Fitting a nanobody to the strands of a plant WD40 protein

A surface built from beta strands poses a mixed chemical problem: backbone groups need hydrogen-bond partners, while greasy and charged side chains lie close together and need different company. The target here is such a surface, on an anaphase-promoting complex subunit 4 WD40 domain-containing protein from flowering plants (Mesangiospermae). Every structure and binding outcome below is a computational prediction, not a measurement.

Target sequence: MEGIRYYEKGALALSGMPDAQSKPVLLCSLNDNTVRLYDLPSFSDRGRIFSKQEIRAIQAGPGGLFFTGDGTGELKVWQWVIDGSQTK

Starting nanobody: QVQLVESGGGLVQAGGSLRLSCAASRSVFSALLMGWYRQAPGKQRELVADITLDGSTNYADSVKGRFTIARDNAKNTAYLQMNSLKPEDTAVYYCNADLKEGIYKILWGQGTQVTVSS

A model of the two together, with the target as the first chain:
Amino acid sequence: MEGIRYYEKGALALSGMPDAQSKPVLLCSLNDNTVRLYDLPSFSDRGRIFSKQEIRAIQAGPGGLFFTGDGTGELKVWQWVIDGSQTK
Amino acid sequence: QVQLVESGGGLVQAGGSLRLSCAASRSVFSALLMGWYRQAPGKQRELVADITLDGSTNYADSVKGRFTIARDNAKNTAYLQMNSLKPEDTAVYYCNADLKEGIYKILWGQGTQVTVSS
């Protein structure tokens, strides 16, 4: 893997943070109203967040939380979920 | 806590069709985005298709014209109709959704195997 990804839609915000299992994830918001999520270091697709307006800020929070702010002024609080397993 | 339940995978001959389903375990939530990703052995996971709450769709180039994503918002269920299947479509298919349960969450299903034989 090259560790490089090109987007025709401009990248607006980047944030690296651990998930609920302490695995590193990259979040990258684009001007197509999505945030793209990737596992690191593999750079494997880990989903997308959709918003009606461009996400302008992404911030890790305590306790497995992260925050997004979009162009309407809306703030959302997100919780990392343990993927593929249940509660513990 | 909401879980995503996948079904509809299996073995099919090339040229055949399958329909995958992904349902949220509780009907009280509307997912903002539902989608399907796939991962073949030795390959990175890739987006196949997703669909927004208002019905806007997005497809990977490799499946355009062959796959159709749809959702039934009353049932919080997404469907992936896979036509003209090729051996290259063989993969584990994962349902993914971003939704609100109290606060927002990104959920993944456990995956369902699709195998296309020649």
């Amino acid at each position: 893997m090259e560790g490089i990804r090109y987007y025709e839609k401009g990248a607006l915000a980047l944030s690296g943070m651990p998930d609920a299992q302490s695995k590193p994830v990259l979040l990258c918001s684009l001007n197509d109203n999505t945030v793209r999520l990737y596992d690191l270091p593999s750079f494997s697709d880990r989903g997308r967040i959709f918003s009606k307006q461009e996400i302008r800020a992404i911030q890790a929070g305590p306790g497995g939380l992260f925050f997004t702010g979009d162009g309407t002024g809306e703030l959302k609080v997100w919780q990392w979920v343990i993927d593929g397993s249940q509660t513990k | 806590q909401v879980q995503l339940v996948e079904s509809g995978g299996g073995l099919v001959q090339a040229g055949g069709s399958l329909r995958l389903s992904c349902a949220a375990s509780r009907s009280v939530f509307s997912a903002l985005l539902m989608g399907w990703y796939r991962q073949a052995p030795g390959k990175q996971r890739e987006l196949v298709a997703d669909i927004t709450l208002d019905g806007s769709t997005n497809y990977a180039d490799s499946v355009k014209g062959r796959f159709t994503i749809a959702r039934d918002n009353a049932k919080n269920t997404a469907y992936l109709q896979m036509n003209s299947l090729k051996p290259e479509d063989t993969a584990v298919y994962y349902c993914n959704a971003d939704l609100k349960e109290g606060i927002y969450k990104i959920l993944w299903g456990q995956g369902t195997q699709v195998t296309v034989s020649s």

Numbering runs sequentially along each chain rather than following an antibody scheme, and mutations always refer to the binder. At the start, the binder's CDR3 loop lies along target residues Lys76 to Val81, CDR1 and CDR2 touch target Phe50, and the framework meets the stretch from target Asp39 to Gly47. Each round is made from, and compared with, the best design so far.

1. In CDR3, Asp98 hydrogen-bonds to the backbone of target Phe50 and rests on target Trp78, while Ile103 touches target Val77 and Gln79. Evaluate D98Q with I103R: is the predicted binder better, worse or equivalent? Result: Better, and both mutations carry forward. Gln98 keeps the old contacts and adds target Ile49. Arg103 adds target Leu65 and a hydrogen bond to Gln79. Longer side chains with polar tips plausibly combine packing with hydrogen bonding, though either mutation could account for the gain.

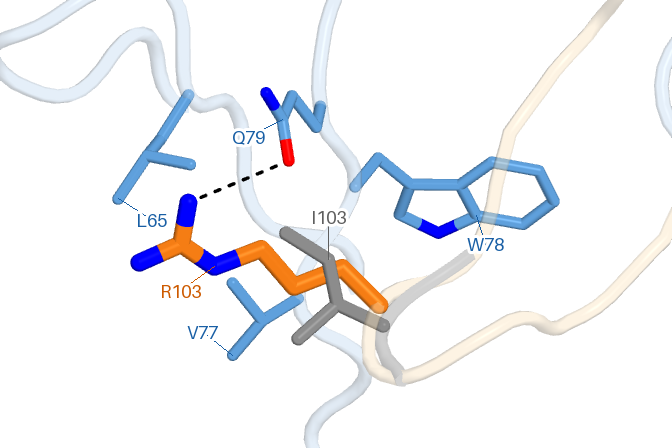
I103R is shown near target Leu65, Val77, Trp78 and Gln79, with the old side chain gray, the new one orange and target residues blue. Here and below, any dashes link polar atoms that lie close in one sampled model; only those that persist from model to model count as bonds in the text.

2. Binder Tyr104 lies against target Lys76 and Trp78 and pairs its backbone with target Val77 and Gln79; binder Leu107 touches target Val81. If only variants expected to improve binding are kept, does Y104F with L107F qualify? Result: It doesn't; predicted binding falls sharply. The model finds no reliable placement for the binder. Losing the hydroxyl at 104 or adding bulk at 107 could be responsible.

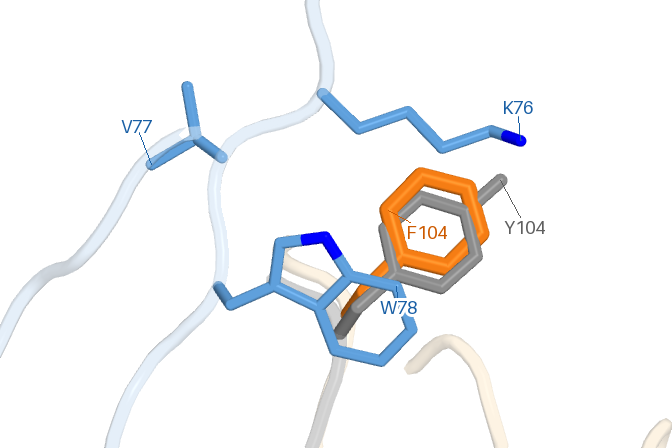
Y104F is shown beside target Lys76, Val77 and Trp78.

3. Asn58 in CDR2 only grazes target Arg48, and binder Leu107 sits on target Val81. Do N58W and L107V make a weaker predicted binder? Result: Yes, weaker. The binder docks differently, with Trp58 against target Arg36 and Asp45 and Val107 lacking a lasting partner. The large ring may favor another orientation, or valine may be too short to hold the original one.

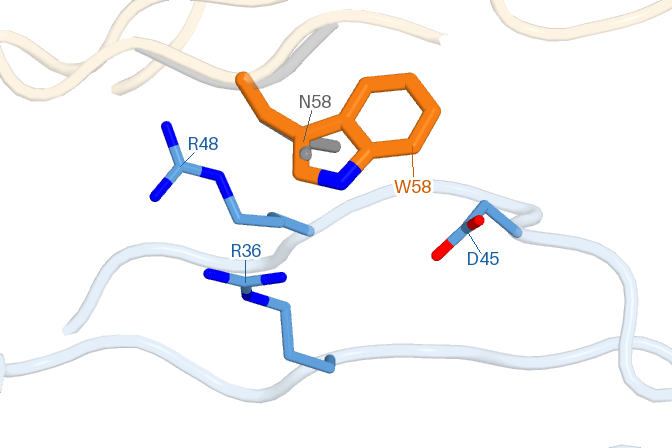
N58W is shown with target Arg36, Asp45 and Arg48, the two designs superimposed.

4. Binder Gln98 touches target Ile49 and Trp78 and hydrogen-bonds to the Phe50 backbone, while binder Tyr104 lies on target Lys76 and Trp78. Is Q98F with Y104L predicted to be better, worse or equivalent? Result: Much worse. No dependable binding arrangement emerges. Phenylalanine's side chain cannot make glutamine's hydrogen bond, and leucine lacks tyrosine's flat ring, so both losses are suspects.

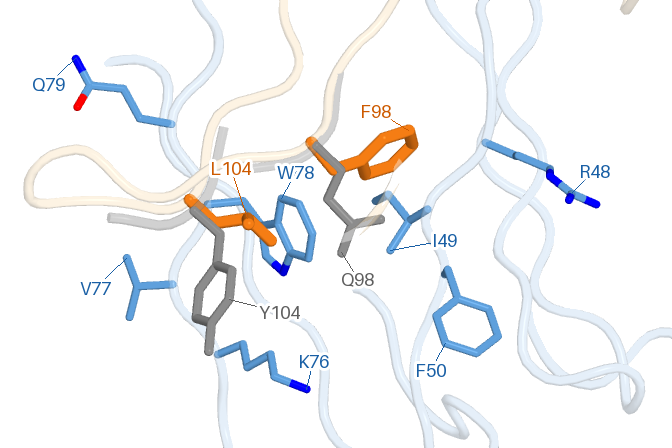
Y104L and Q98F are overlaid on the earlier design near target Ile49, Phe50, Lys76 and Trp78.

5. Binder Gln98 and Tyr104 again start out in contact with target Trp78, each also bonded to target backbone. Does Q98L with Y104I earn a place by raising predicted binding? Result: It doesn't; predicted binding drops steeply. Once more the binder cannot be placed with confidence. Greasy side chains alone seem a poor replacement for this pair of a polar amide and an aromatic ring.

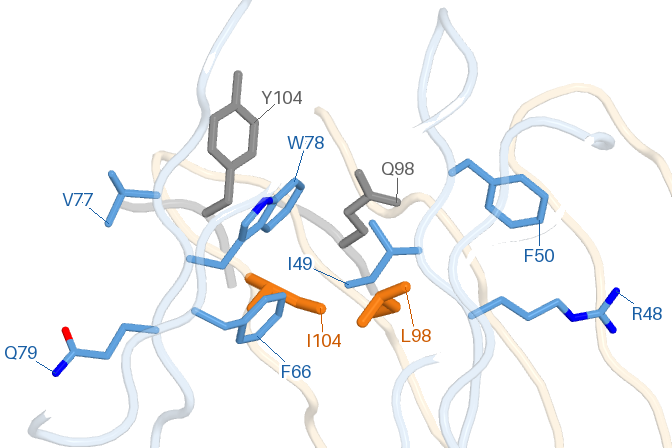
Y104I and Q98L are shown among target Ile49, Phe50, Phe66 and Trp78.

6. In CDR3, Arg103 touches target Leu65, Val77 and Gln79, Tyr104 pairs with the target strand, and Leu107 meets target Val81. Do R103P, Y104I and L107A weaken modelled binding? Result: Yes, greatly. The prediction settles on no trustworthy complex. Proline may distort the paired backbone next door, while the other mutations remove a ring and shorten a hydrophobic side chain.

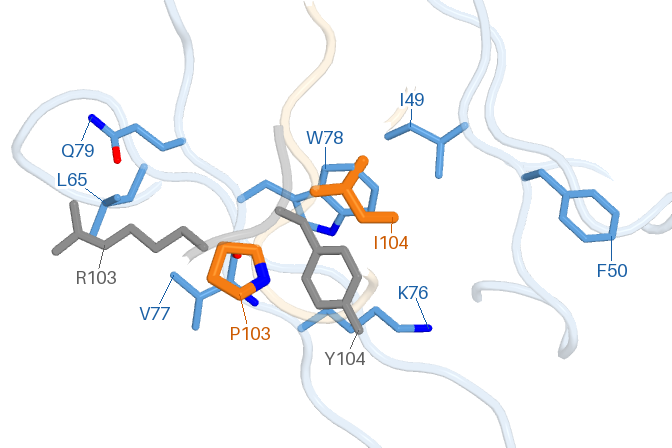
Y104I and R103P are overlaid on the earlier design near target Leu65, Lys76, Val77, Trp78 and Gln79.

7. Leu53 in CDR2 has no regular target partner, whereas Ile106 in CDR3 sits against target Leu37, Ile49 and Trp78. Evaluate L53V with I106L: better, worse or equivalent in the model? Result: Better, and both join the best design so far. Val53 stays out of contact, Leu106 touches target Leu37 and Gly47, and binder Asp54 gains a salt bridge to target Lys52. Leucine's shape may suit this hydrophobic patch, or the change at 53 may help position its neighbor for the salt bridge.

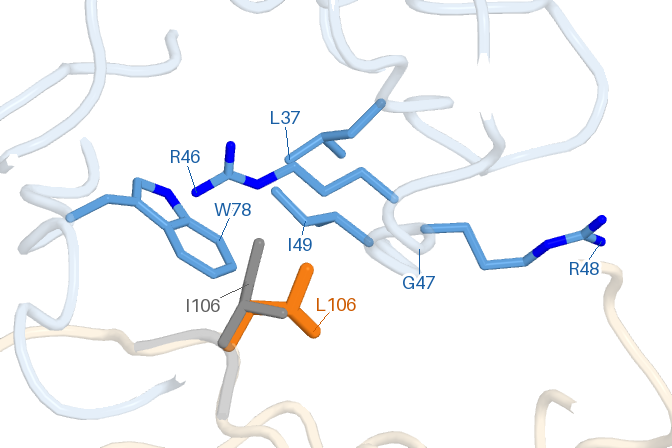
I106L is shown among target Leu37, Gly47, Ile49 and Trp78.

8. Binder Met34 (CDR1) and Lys100 (CDR3) make no lasting target contact, while Tyr104 rests on target Lys76 and Trp78. With room only for predicted improvements, does the combination M34L, K100R and Y104W qualify? Result: It doesn't; computed binding falls a long way. The binder adopts another orientation, with Trp104 against target Leu37, Ile49 and Trp80 and its backbone pairing gone. Leu34 and Arg100 remain out of contact, so the contacts do not reveal what triggers the move.

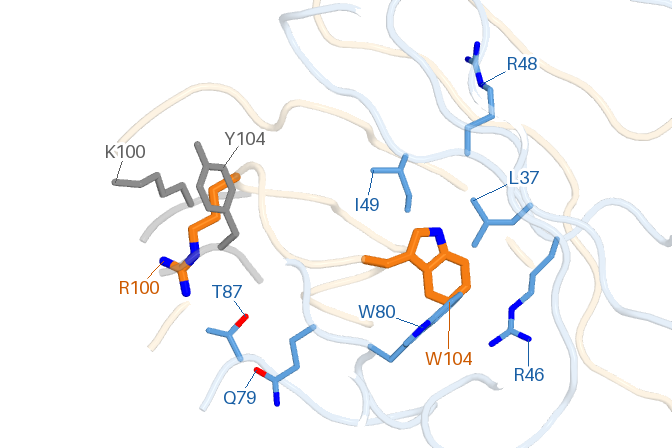
Y104W and K100R are shown with target Leu37, Ile49 and Trp80, the two designs superimposed.

9. Binder Phe29 and Met34, both in CDR1, have no steady target partners, and Tyr104 lies along the target strand at Lys76 and Trp78. Do F29I, M34L and Y104W make a weaker predicted binder? Result: No, a stronger one, and all three carry forward. Trp104 keeps tyrosine's partners and backbone bonds, binder Leu106 picks up target Ile49, and Ile29 and Leu34 stay off the target. A broader ring may cover Lys76 and Trp78 more fully. Yet round 8 shares two of these mutations, so any benefit seems to depend on having Ile29, keeping Lys100, or both.

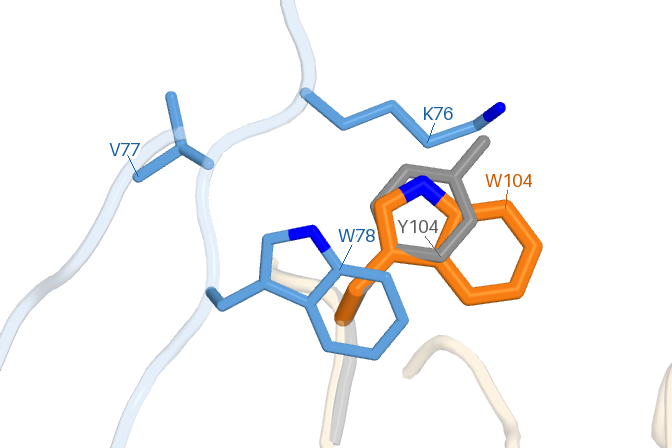
Y104W is shown beside target Lys76, Val77 and Trp78.

10. Binder Gln98 contacts target Ile49, Phe50 and Trp78, bonding to the Phe50 backbone, and binder Arg103 hydrogen-bonds to target Gln79. Is Q98L with R103H expected to bind better, worse or equally? Result: Far worse. No convincing complex is found, even with Trp104 present. Leucine gives up the polar tip and histidine has less reach than arginine, so both hydrogen bonds are probably at risk.

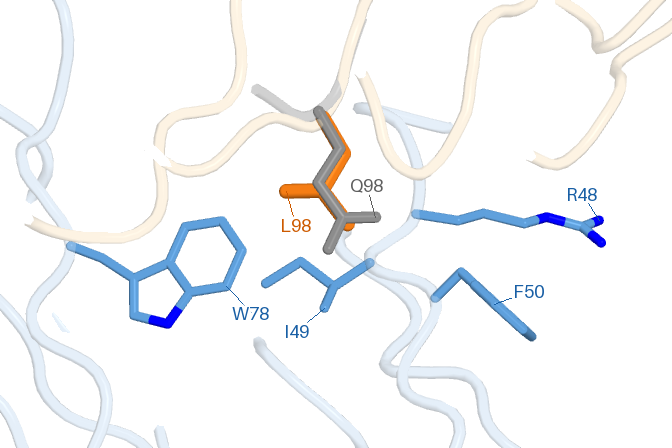
Q98L is overlaid on the earlier design near target Arg48, Ile49, Phe50 and Trp78.

11. Binder Arg103 covers target Leu65, Val77 and Gln79, and Trp104 lies on target Lys76 and Trp78. Does R103I with W104L qualify as a predicted improvement? Result: It doesn't; predicted binding goes down heavily. The binder shifts, both new residues merely brush the strand, and binder Leu33 leaves target Phe50. A new salt bridge from binder Arg45 to target Asp83 does not compensate. Since Ile103 packs in the starting design, losing the ring at 104 is the likelier cause.

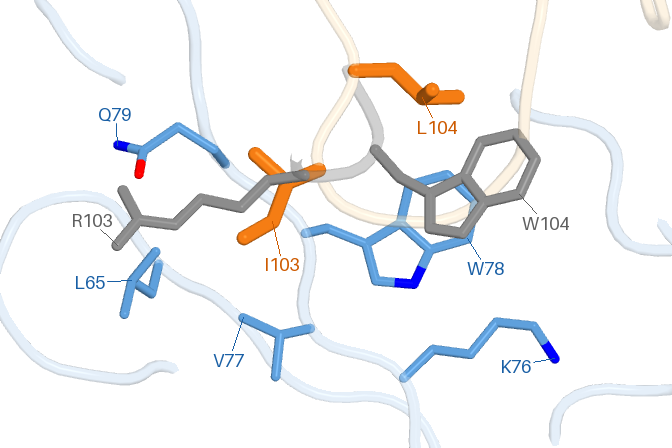
W104L and R103I are shown along target Leu65, Lys76, Val77, Trp78 and Gln79.

12. Binder Leu33 (CDR1) touches target Arg48 and Phe50, Asp50 (CDR2) skims target Arg48, and Leu99 (CDR3) has no steady partner. Do L33A, D50Y and L99I weaken predicted binding? Result: Yes, they do. Ala33 and Tyr50 both touch target Phe50, but neither engages Arg48, and Ile99 remains out of contact. Binder Tyr37 and Arg45 lose target Asp45, and Leu106 loses target Leu37. Trading a leucine and an acid near Arg48 for a methyl group and a bulky ring may unsettle the neighboring interface.

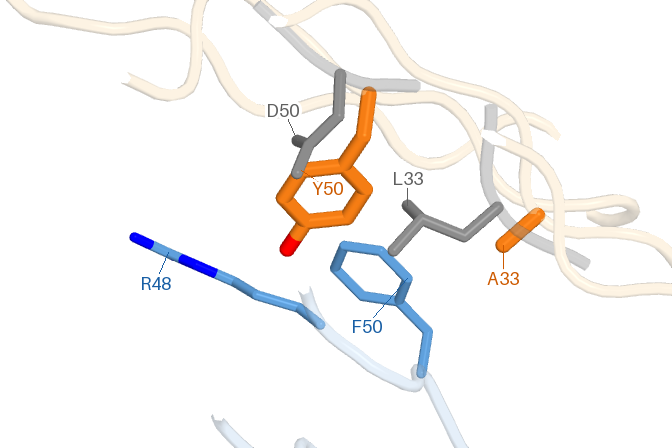
L33A and D50Y are shown beside target Arg48 and Phe50.

13. Binder Leu33 meets target Arg48 and Phe50, Trp104 meets Lys76 and Trp78, and Leu106 meets Leu37, Ile49 and Trp78. Evaluate L33D, W104F and L106I: better, worse or equivalent by prediction? Result: Much worse. The binder's position becomes unreliable. Isoleucine has worked at 106 before, so suspicion falls on placing a charge against target Phe50, or on Phe104, also present in round 2.

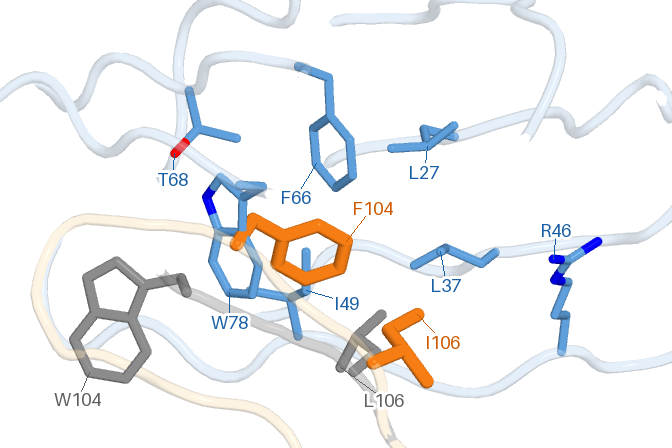
W104F and L106I are overlaid on the earlier design near target Leu37, Ile49, Phe66 and Trp78.

14. Binder Trp104 pairs with the target strand, Lys105 touches target Gln79 and Val81, and Leu106 nestles against target Leu37, Ile49 and Trp78. If only expected gains are kept, do W104Y, K105L and L106N qualify? Result: They don't; modelled binding declines sharply. The binder slips, Tyr104 and Leu105 lose steady contact, and Asn106 only grazes target Val81. Tyrosine fits in earlier designs, so a polar amide in the greasy patch is a likelier culprit, though K105L may contribute.

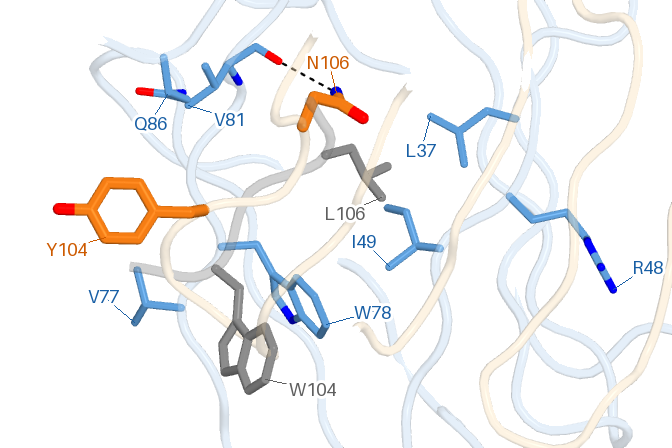
W104Y and L106N are shown near target Leu37, Ile49, Trp78 and Val81.

15. In CDR3, Asn96 lightly touches target Gly47 and Arg48, Trp104 bonds through its backbone to target Val77 and Gln79, and Leu107 rests on target Val81. Do N96D, W104P and L107I give a weaker predicted binder? Result: Yes, far weaker. The binder shifts, carrying Pro104 to target Ile49 and Phe66. Asp96 loses contact and Ile107 just brushes target Gly84 and Ser85, although binder Asp50 gains a salt bridge to target Arg48. Proline has no backbone NH to donate, which plausibly undoes the strand pairing.

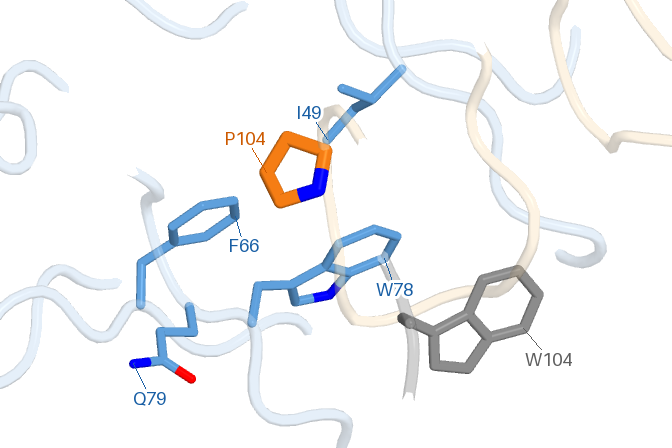
W104P is shown with target Ile49, Phe66, Trp78 and Gln79, the two designs superimposed.

16. Binder Arg103 reaches target Leu65 and bonds to Gln79, Trp104 covers target Lys76 and Trp78, and Leu106 touches target Leu37, Ile49 and Trp78. Evaluate R103I, W104Y and L106I: is predicted binding better, worse or equivalent? Result: Worse. These starting residues preserve the strand pairing, but Ile103 lacks the Leu65 contact and the hydrogen bond, and Ile106 misses Leu37. Binder Asp50 gains a salt bridge to target Arg48, and Tyr94 meets target Ser85. The thinner CDR3 packing probably outweighs these additions.

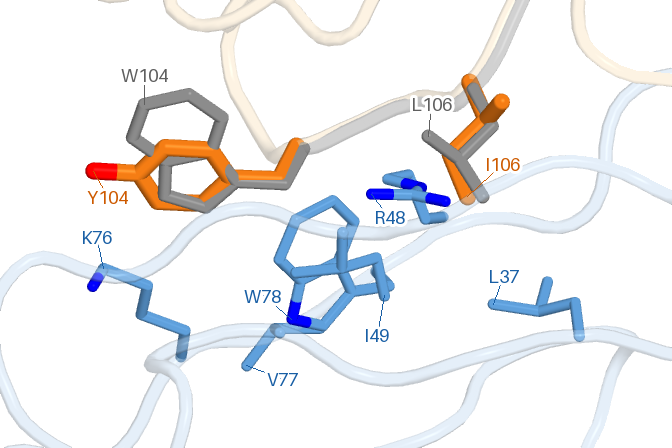
W104Y and L106I are shown among target Leu37, Ile49, Lys76, Val77 and Trp78.

The best design overall comes from round 9 and carries F29I, M34L, L53V, D98Q, I103R, Y104W and I106L. It is predicted to bind far better than the start, with moderate confidence in the modelled interface.

Final sequence: QVQLVESGGGLVQAGGSLRLSCAASRSVISALLLGWYRQAPGKQRELVADITVDGSTNYADSVKGRFTIARDNAKNTAYLQMNSLKPEDTAVYYCNAQLKEGRWKLLWGQGTQVTVSS

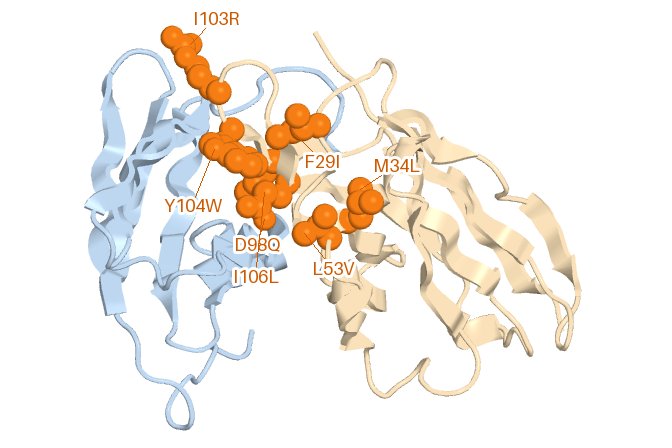
The whole final complex is shown with the target pale blue, the binder pale orange and side chains that differ from the start as orange spheres.

What does this target want? Mutations always come in groups here, so individual preferences are inferences. The predictions favor a CDR3 that pairs its backbone with target Val77 and Gln79 and gathers around target Trp78. Binder position 104 suits tryptophan, with tyrosine also workable, although neither guarantees the pairing. Positions 98 and 103 suit long, polar-tipped side chains: glutamine for the target's Phe50 backbone, and arginine for its Leu65 and Gln79. Position 106 needs a hydrophobic residue, preferably leucine, for target Leu37, Ile49 and Trp78.

Around this core, the predictions favor keeping binder Leu33 on target Arg48 and Phe50, Lys105 and Leu107 on target Val81, and the framework contacts, including binder Arg45's salt bridge to target Asp39. They argue against phenylalanine, aliphatic residues or proline at 104, hydrophobic replacements at 98, asparagine at 106, a small or acidic residue at 33, and new contacts gained at the cost of displacing CDR3 from its strand.